Substitutions in an antibody Fv modelled against a YugN family protein

The starting design was an antibody Fv that sat across the strands and adjoining loops of a YugN family protein from Paenibacillus harenae. The heavy chain made most of the contacts, with the light chain at one edge.

Target: MIIENTGLNGVKSELYHLDESAEKVGFVRWQWEYYRATYDLKLEDRVNGNDYFLRINTRALEGKLESAHAVLVIEAVYIGRATFPHGMEYESPIPQAIMNTATQRIEQLKQLLA

Starting design: VH: QVQLVQSGAEVKKPGSSVKVSCKASGGKISARPISWVRQAPGQGLEWMGWIFSLINEDNYAQKFQGRVIITADESSNTAYMELNSLKSEDTAVYYCAKEQEFISDSEGRGIIRVIDIWGQGTMVTVSS VL: DIVLTQTPLSLPVSLGDQASISCRSSQSPNPFNPNNFVHWYLQKPGQSPKLLIYKTSNRASGVPDRFSGSGSGTDFTLKISRVEAEDLGVYFCSQLSGGFRTTFGAGTKLELK

The predicted pose of the binder on its target:
Amino acid sequence: MIIENTGLNGVKSELYHLDESAEKVGFVRWQWEYYRATYDLKLEDRVNGNDYFLRINTRALEGKLESAHAVLVIEAVYIGRATFPHGMEYESPIPQAIMNTATQRIEQLKQLLA
Amino acid sequence: QVQLVQSGAEVKKPGSSVKVSCKASGGKISARPISWVRQAPGQGLEWMGWIFSLINEDNYAQKFQGRVIITADESSNTAYMELNSLKSEDTAVYYCAKEQEFISDSEGRGIIRVIDIWGQGTMVTVSS
Amino acid sequence: DIVLTQTPLSLPVSLGDQASISCRSSQSPNPFNPNNFVHWYLQKPGQSPKLLIYKTSNRASGVPDRFSGSGSGTDFTLKISRVEAEDLGVYFCSQLSGGFRTTFGAGTKLELK
Repeated sequence: MIIENTGLNGVKSELYHLDESAEKVGFVRWQWEYYRATYDLKLEDRVNGNDYFLRINTRALEGKLESAHAVLVIEAVYIGRATFPHGMEYESPIPQAIMNTATQRIEQLKQLLA
Repeated sequence: QVQLVQSGAEVKKPGSSVKVSCKASGGKISARPISWVRQAPGQGLEWMGWIFSLINEDNYAQKFQGRVIITADESSNTAYMELNSLKSEDTAVYYCAKEQEFISDSEGRGIIRVIDIWGQGTMVTVSS
Repeated sequence: DIVLTQTPLSLPVSLGDQASISCRSSQSPNPFNPNNFVHWYLQKPGQSPKLLIYKTSNRASGVPDRFSGSGSGTDFTLKISRVEAEDLGVYFCSQLSGGFRTTFGAGTKLELK
């Protein structure tokens, strides 16, 4: 599901600062190329054994991602459920406890990027 | 199981445009990225672009940038590919395909995309 | 974009033969995507492509165990242990460039001698 009204969409940051801020919150920059990156945060529901991914998509406004000073913009924040063997799906309801954790991590990142 | 059903064959003149539809059943068109791939007669597969309407993102192959527009309509559960300024070289079968996302490593930290389910294809013939 | 080089372009076989198709990528593994996964598709005559193998070695649902994928780095292989008539057609490898853009190999036609 897309997570709207986070305050992250449209936030700009240099790559090195975004990477540091995201890492402090627990994100990993996983999928990336010269002009786009996705930051992933795994959230475990140990009660039900399901895993969820909080995902942040970015795009380069200035420079390329091989430069620490490339300027990225956050374009989307969304969350999906990890499934075997298919990997990801976005249609299942997200447990409230997982949404609460996701919201807390989003707010932490927002404060670091402020 | 998700199925993708495409619009019928079209015959077009050079300089015109074509809009091919791709209707999903058994799942939401917005739930995963939808790719468009074409195949000229006797040739291989050529990726054109994709849309992920859940997050309002798209991406186009450089060759088609500025000529192709990929959209989705959630109310009709249908994706569209419009190719403008048609040339005879655009004569091909056009496929829509739904992408699956998989966990990328043994530690489960990242996601990769794989084209999985294909539509039946739409023949577009461009001739004078 | 990356280039996927398939060899051979045409592979004549008899039914029951073992077949082997190579795919070489111009993209190298990187620290964030060390596996550099390749996927395989079969297009039978008059049909759309179907996924056979994903993430280099995983069979898609309903794919017989006579199909196997392997490889690492830039070199990948699809093997068919015993070719059946239903296996005839064109095989394509594919790969994501940086996880966002898809590239296909030129295809390998598996056909009867």

All structures and outcomes here were computed, with each effect judged by comparing predicted interfaces, and nothing was measured. Numbering runs sequentially along each chain. Binder residues are marked heavy or light, and all others are the target's.

In CDR-H3, heavy E101 formed a salt bridge with R55 and hydrogen bonds with Y90 and the M88 backbone. CDR-H2 lay against M1, A76, Y78 and Y90, with heavy E57 paired to R36. Light F32 and light F100 rested on the loop around W32.

Heavy G110A, in CDR-H3, was predicted to make the binder better at holding the target. Glycine had grazed W30 and D40, and alanine only grazed W30. Light F32 picked up Y34, but a few heavy chain contacts disappeared, so contacts did not explain the gain. Alanine may have steadied the loop, since it has less backbone freedom. This variant became the current lead.

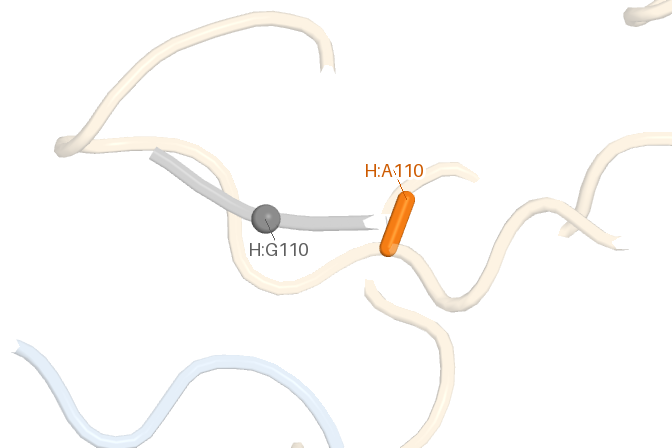
Heavy G110A with the old binder laid onto the new pose, in the close-up colours of gray for the old side chain, orange for the new and blue for target residues, though none is near enough to draw here. These views use one predicted model apiece and draw its polar contacts as dashes; the text goes by what most predictions agree on, which may be fewer bonds.

The light Y54Q variant was expected to keep the affinity of the current lead. This framework tyrosine had only brushed P85, and glutamine made no lasting contact, which suggested a peripheral position. Heavy R32 gained a salt bridge with E91, but the lead stayed unchanged.

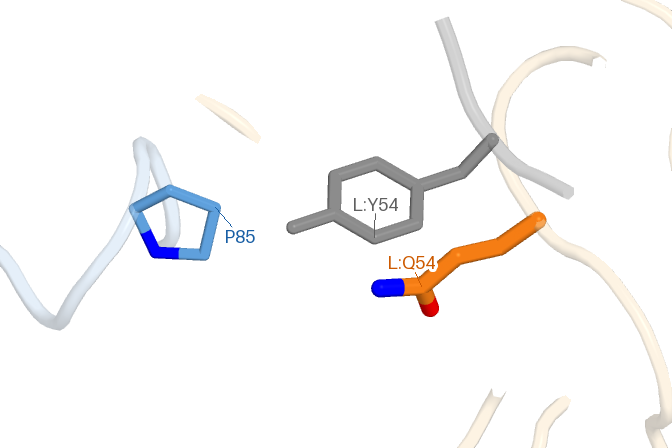
Light Y54Q beside target P85.

After light F32N, predicted affinity stood level with the current lead's. The CDR-L1 phenylalanine had covered W32, E33 and Y34, whereas the smaller, polar asparagine just skimmed W30 and W32. New contacts, including light F100 against W32, may have compensated. It was not kept.

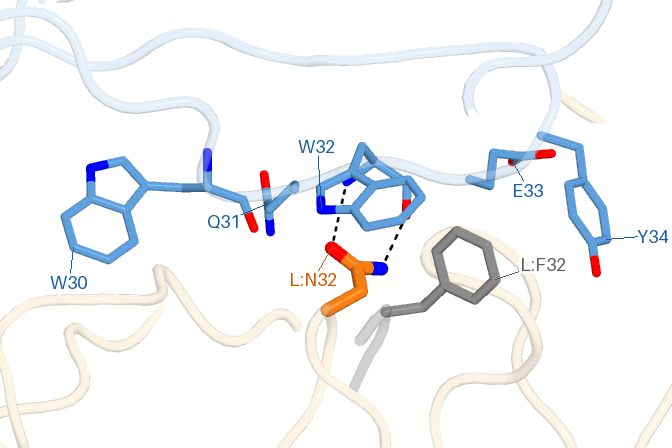
Light F32N and the target stretch from W30 to Y34.

For heavy A31N, F102Y and R109G together, the computed call was that binding went up. In CDR-H1, heavy N31 added Y90 to its contact with E91. In CDR-H3, heavy Y102 held H86 but left G87, and heavy 109 went from grazing W30 to grazing F53. Heavy E101 also settled against Y90, and heavy I103 against A82 and G87. The loop may have seated better, but no single substitution could be credited. All three entered the current lead.

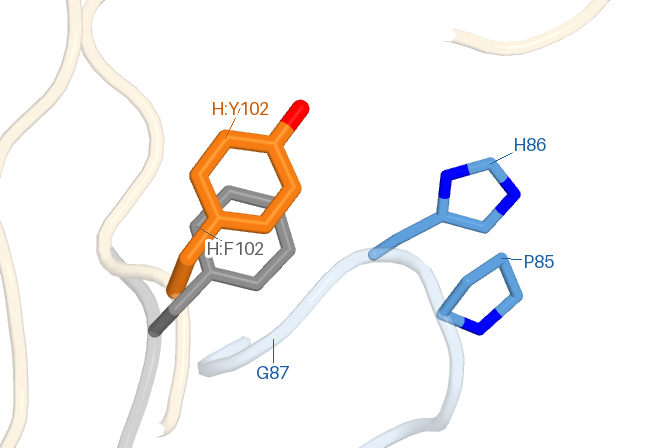
Heavy F102Y with target P85, H86 and G87.

Benchmarked against the current lead, heavy L54W, I55P and D58I ranked far lower for predicted binding. Heavy L54 had fitted against M1 and Y90, heavy I55 against A76 and Y78, and heavy D58 had brushed R36. The variant could not be placed reliably, so its contacts were unknown. Extra bulk, a proline and a lost charge could each have disturbed CDR-H2, and the set was dropped.

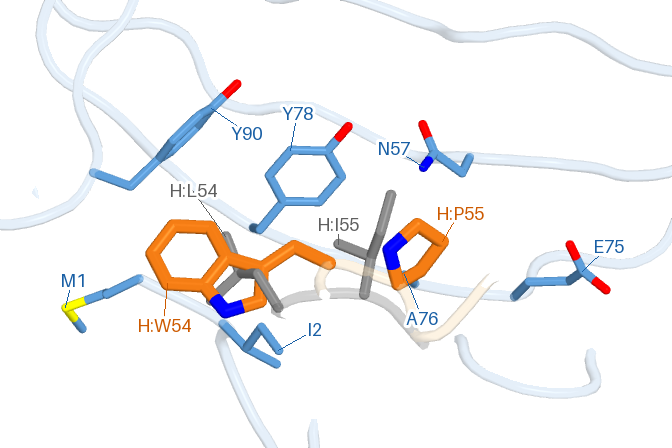
Heavy L54W and I55P with target residues including M1, A76, Y78 and Y90.

Heavy E101P and E107Y with light F32K left the binder much worse at holding the target, according to the prediction. Heavy P101 still touched Y90 but lost the R55 salt bridge and the hydrogen bonds to M88 and Y90. Heavy Y107 left W30, light K32 left W32, and the pose shifted. Proline has neither a charge nor a backbone NH, making it a plausible but unisolated cause. None was kept.

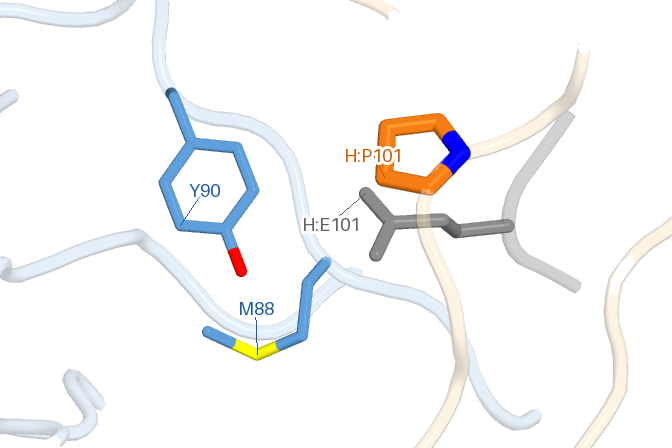
Heavy E101P with target M88 and Y90, the old binder laid onto the new pose.

The heavy G109D variant was predicted to match the current lead's affinity. Where glycine had grazed F53, aspartate lay against F53 and K42 and formed a salt bridge with the lysine. The cost of stripping water from those charges may have cancelled the benefit. Glycine stayed.

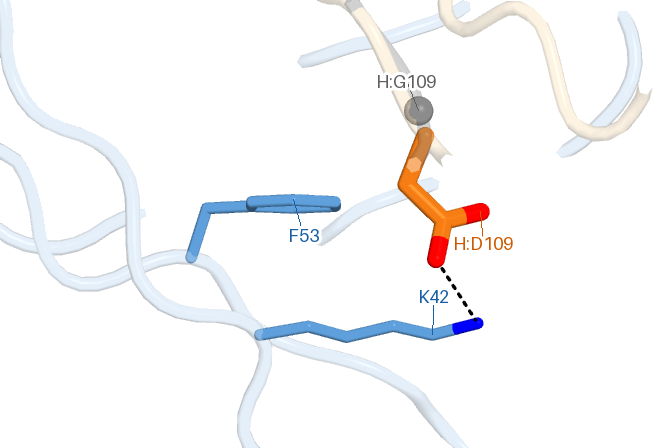
Heavy G109D with target K42 and F53.

Modelled affinity after light F100Y was also level with the current lead's. In CDR-L3, phenylalanine had leaned on E33. Tyrosine spread over Q31, W32, E33, R36 and A37, hydrogen bonding to the Q31 backbone and to T38. Why this richer network brought no advantage was unclear, and it was not adopted.

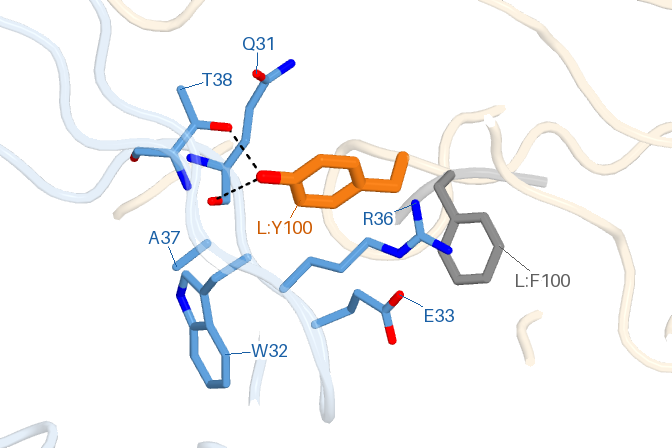
Light F100Y with target Q31, W32, E33, R36, A37 and T38.

The call for heavy F52W was that predicted binding stayed flat. The larger CDR-H2 ring kept Y90 and reached Y78. Meanwhile heavy I103 gained a backbone hydrogen bond with H86 and heavy Q100 lost its own bond there, perhaps an even trade. Phenylalanine remained.

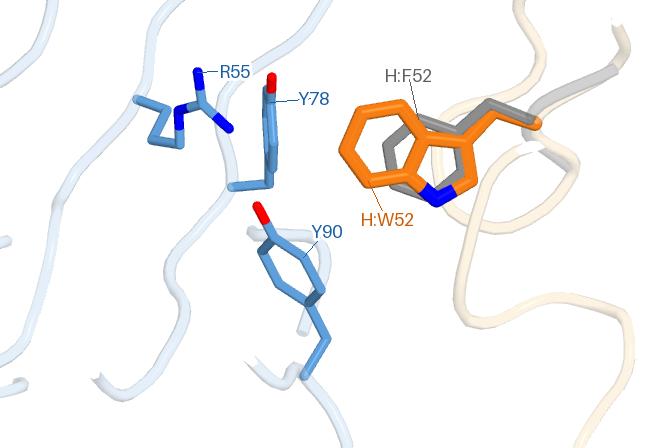
Heavy F52W with target R55, Y78 and Y90.

Heavy Q100W ranked below the current lead for computed binding. This CDR-H3 glutamine had hydrogen bonded to the backbone of H86 and M88. Tryptophan lay against H86 and G87 without those bonds, and heavy E101, I103 and I111 each lost some packing. It was discarded.

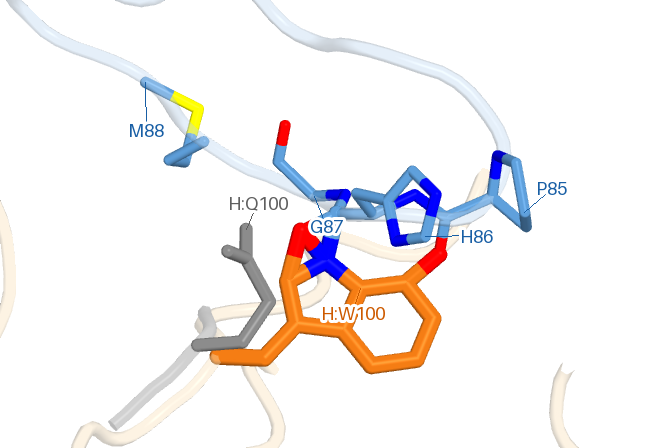
Heavy Q100W with target P85, H86, G87 and M88.

Heavy Q100M was likewise predicted to weaken the hold on the target and was set aside. Methionine is close to glutamine in size and still touched H86, but it too made neither hydrogen bond. Together the two variants suggested that the polar amide mattered more than filling space.

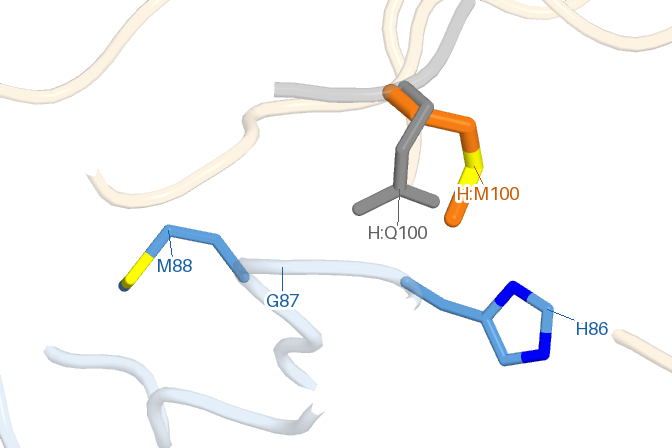
Heavy Q100M with target H86, G87 and M88.

The heavy D58P variant was expected to lose a great deal of affinity. Aspartate had only brushed R36, proline made no stable contact, and heavy Q100 lost its bond to H86. Those changes seemed too small to explain the drop, so the aspartate may have been supporting the shape of CDR-H2. It stayed in the lead.

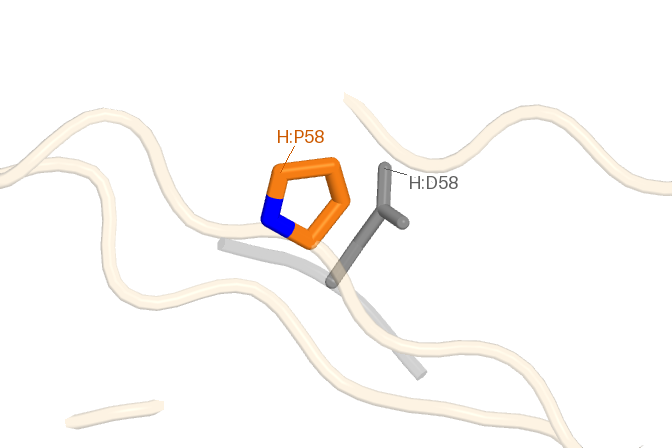
Heavy D58P, with no target residue close enough to draw.

With light G99D, predicted affinity stood above the current lead's. The CDR-L3 glycine had skimmed Q31. Aspartate formed a salt bridge with R36 and a hydrogen bond from its backbone to E33, which may have outweighed sitting near E33's negative charge. The pose shifted too: heavy K28 bonded to E91, and heavy I103 took over from heavy Q100 in bonding to H86. This became the current lead.

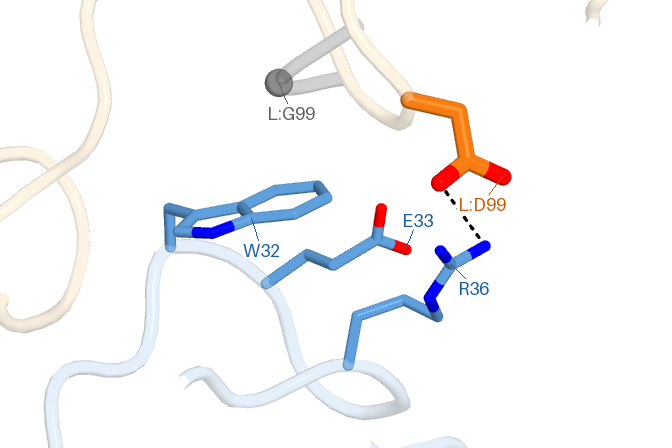
Light G99D with target W32, E33 and R36, the old binder laid onto the new pose.

For light N33I, modelled binding came out flat. This CDR-L1 position went from no lasting contact to a slight touch on W32. Heavy G109 gained hydrogen bonds to D40 and R55 while heavy E57 lost R36 and N57, possibly balancing out. It was not carried forward.

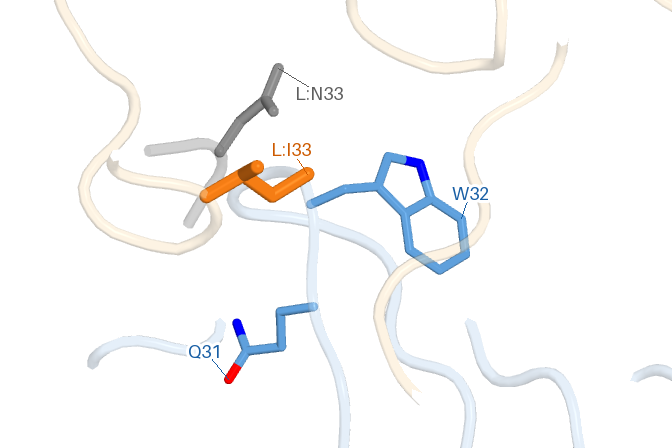
Light N33I with target Q31 and W32.

Against the current lead, heavy G27D, G108D and G109S ranked lower for predicted binding. Heavy D27 put a negative charge near E91, which the CDR-H1 glycine had only grazed. The two CDR-H3 replacements still skimmed W30 but no longer D40. The pose moved, and the heavy R32 salt bridge with E91 and the heavy S106 bond to K42 were lost. Repulsion or reduced loop flexibility could have been responsible, and the glycines stayed.

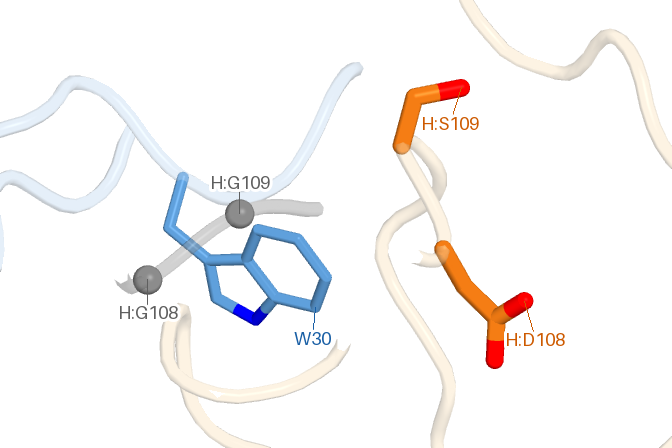
Heavy G109S and G108D with target W30, the old binder laid onto the new pose.

Heavy Y102F and G109R with light D99G, all reversions, made the binder far worse at holding the target in the prediction. Heavy F102 kept H86 but lost G87, and heavy R109 pressed on W30. Light G99 gave up R36 and E33 for a backbone bond to Q31. The heavy R32 and S106 links to E91 and K42 also went. The loss could not be assigned to one substitution, and the lead stood.

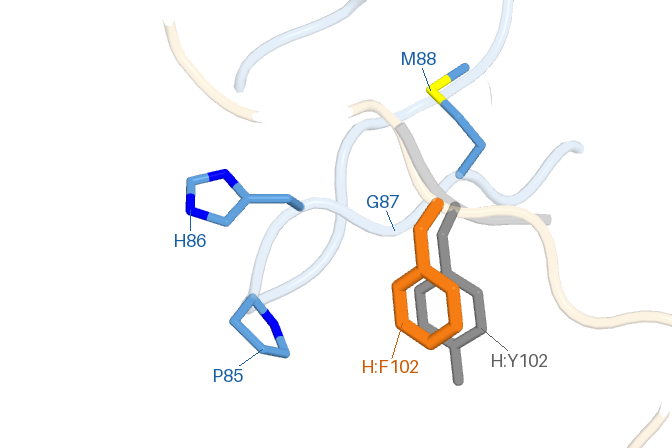
Heavy Y102F with target P85, H86, G87 and M88.

The variant with heavy I111R, light D99G and light F100W was predicted to keep the current lead's affinity. In CDR-H3, heavy R111 traded packing on T38 and R55 for a hydrogen bond to Y78, while bringing its positive charge near R55. Light G99 lost its contacts, but light W100 moved from W32 onto E33 and R36 and hydrogen bonded to E33. Tryptophan may have covered for the missing aspartate, though that was not tested separately. The set was not adopted.

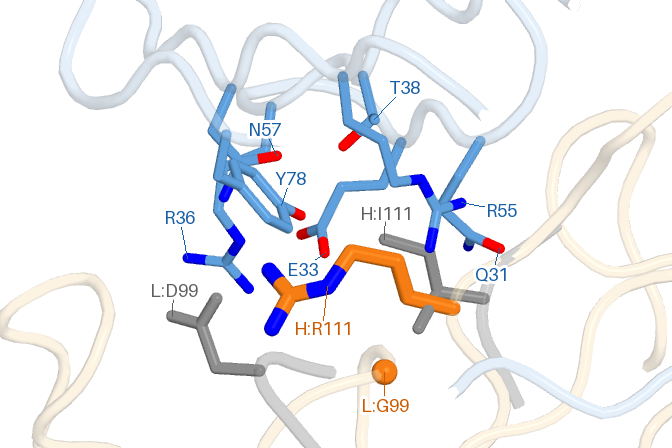
Heavy I111R and light D99G with target residues including E33, R36, T38, R55 and Y78.

The best design overall carried heavy A31N, F102Y, R109G and G110A with light G99D. Its predicted binding ranked far above the starting design's, and its interface was modelled with confidence.

Final design: VH: QVQLVQSGAEVKKPGSSVKVSCKASGGKISNRPISWVRQAPGQGLEWMGWIFSLINEDNYAQKFQGRVIITADESSNTAYMELNSLKSEDTAVYYCAKEQEYISDSEGGAIIRVIDIWGQGTMVTVSS VL: DIVLTQTPLSLPVSLGDQASISCRSSQSPNPFNPNNFVHWYLQKPGQSPKLLIYKTSNRASGVPDRFSGSGSGTDFTLKISRVEAEDLGVYFCSQLSGDFRTTFGAGTKLELK

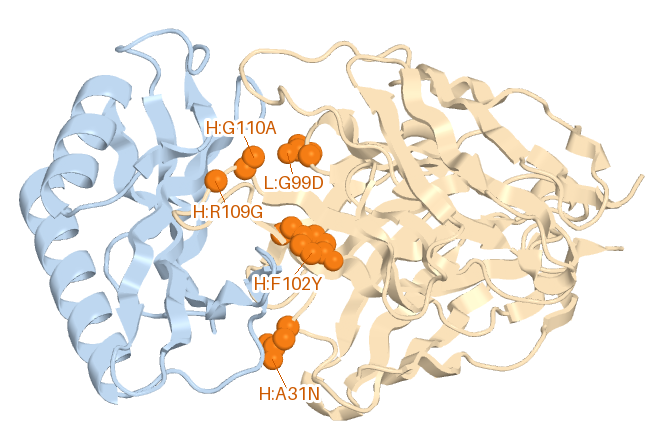
The final complex, with the target pale blue, the binder pale orange and side chains that differ from the start as orange spheres.

For this target, the predictions favored a CDR-H3 bonded along the H86 to M88 backbone, with an amide at heavy 100, an acid at heavy 101 facing R55, and heavy Y102 and I103 packed alongside. Small residues at heavy 108 to 110 suited that loop, although aspartate was tolerated at 109. The favored design also set hydrophobic side chains at heavy 52, 54 and 55 against M1, A76, Y78 and Y90, acids at heavy 57 and light 99 against R36, and heavy N31 and R32 against E91. Light 32, 33, 54 and 100 appeared more forgiving. The predictions argued against hydrophobic replacements at heavy 100 and proline at heavy 58 and, less certainly because they came in combinations, against proline at heavy 55 or 101 and an acid near E91. Extra contacts alone often brought no predicted gain.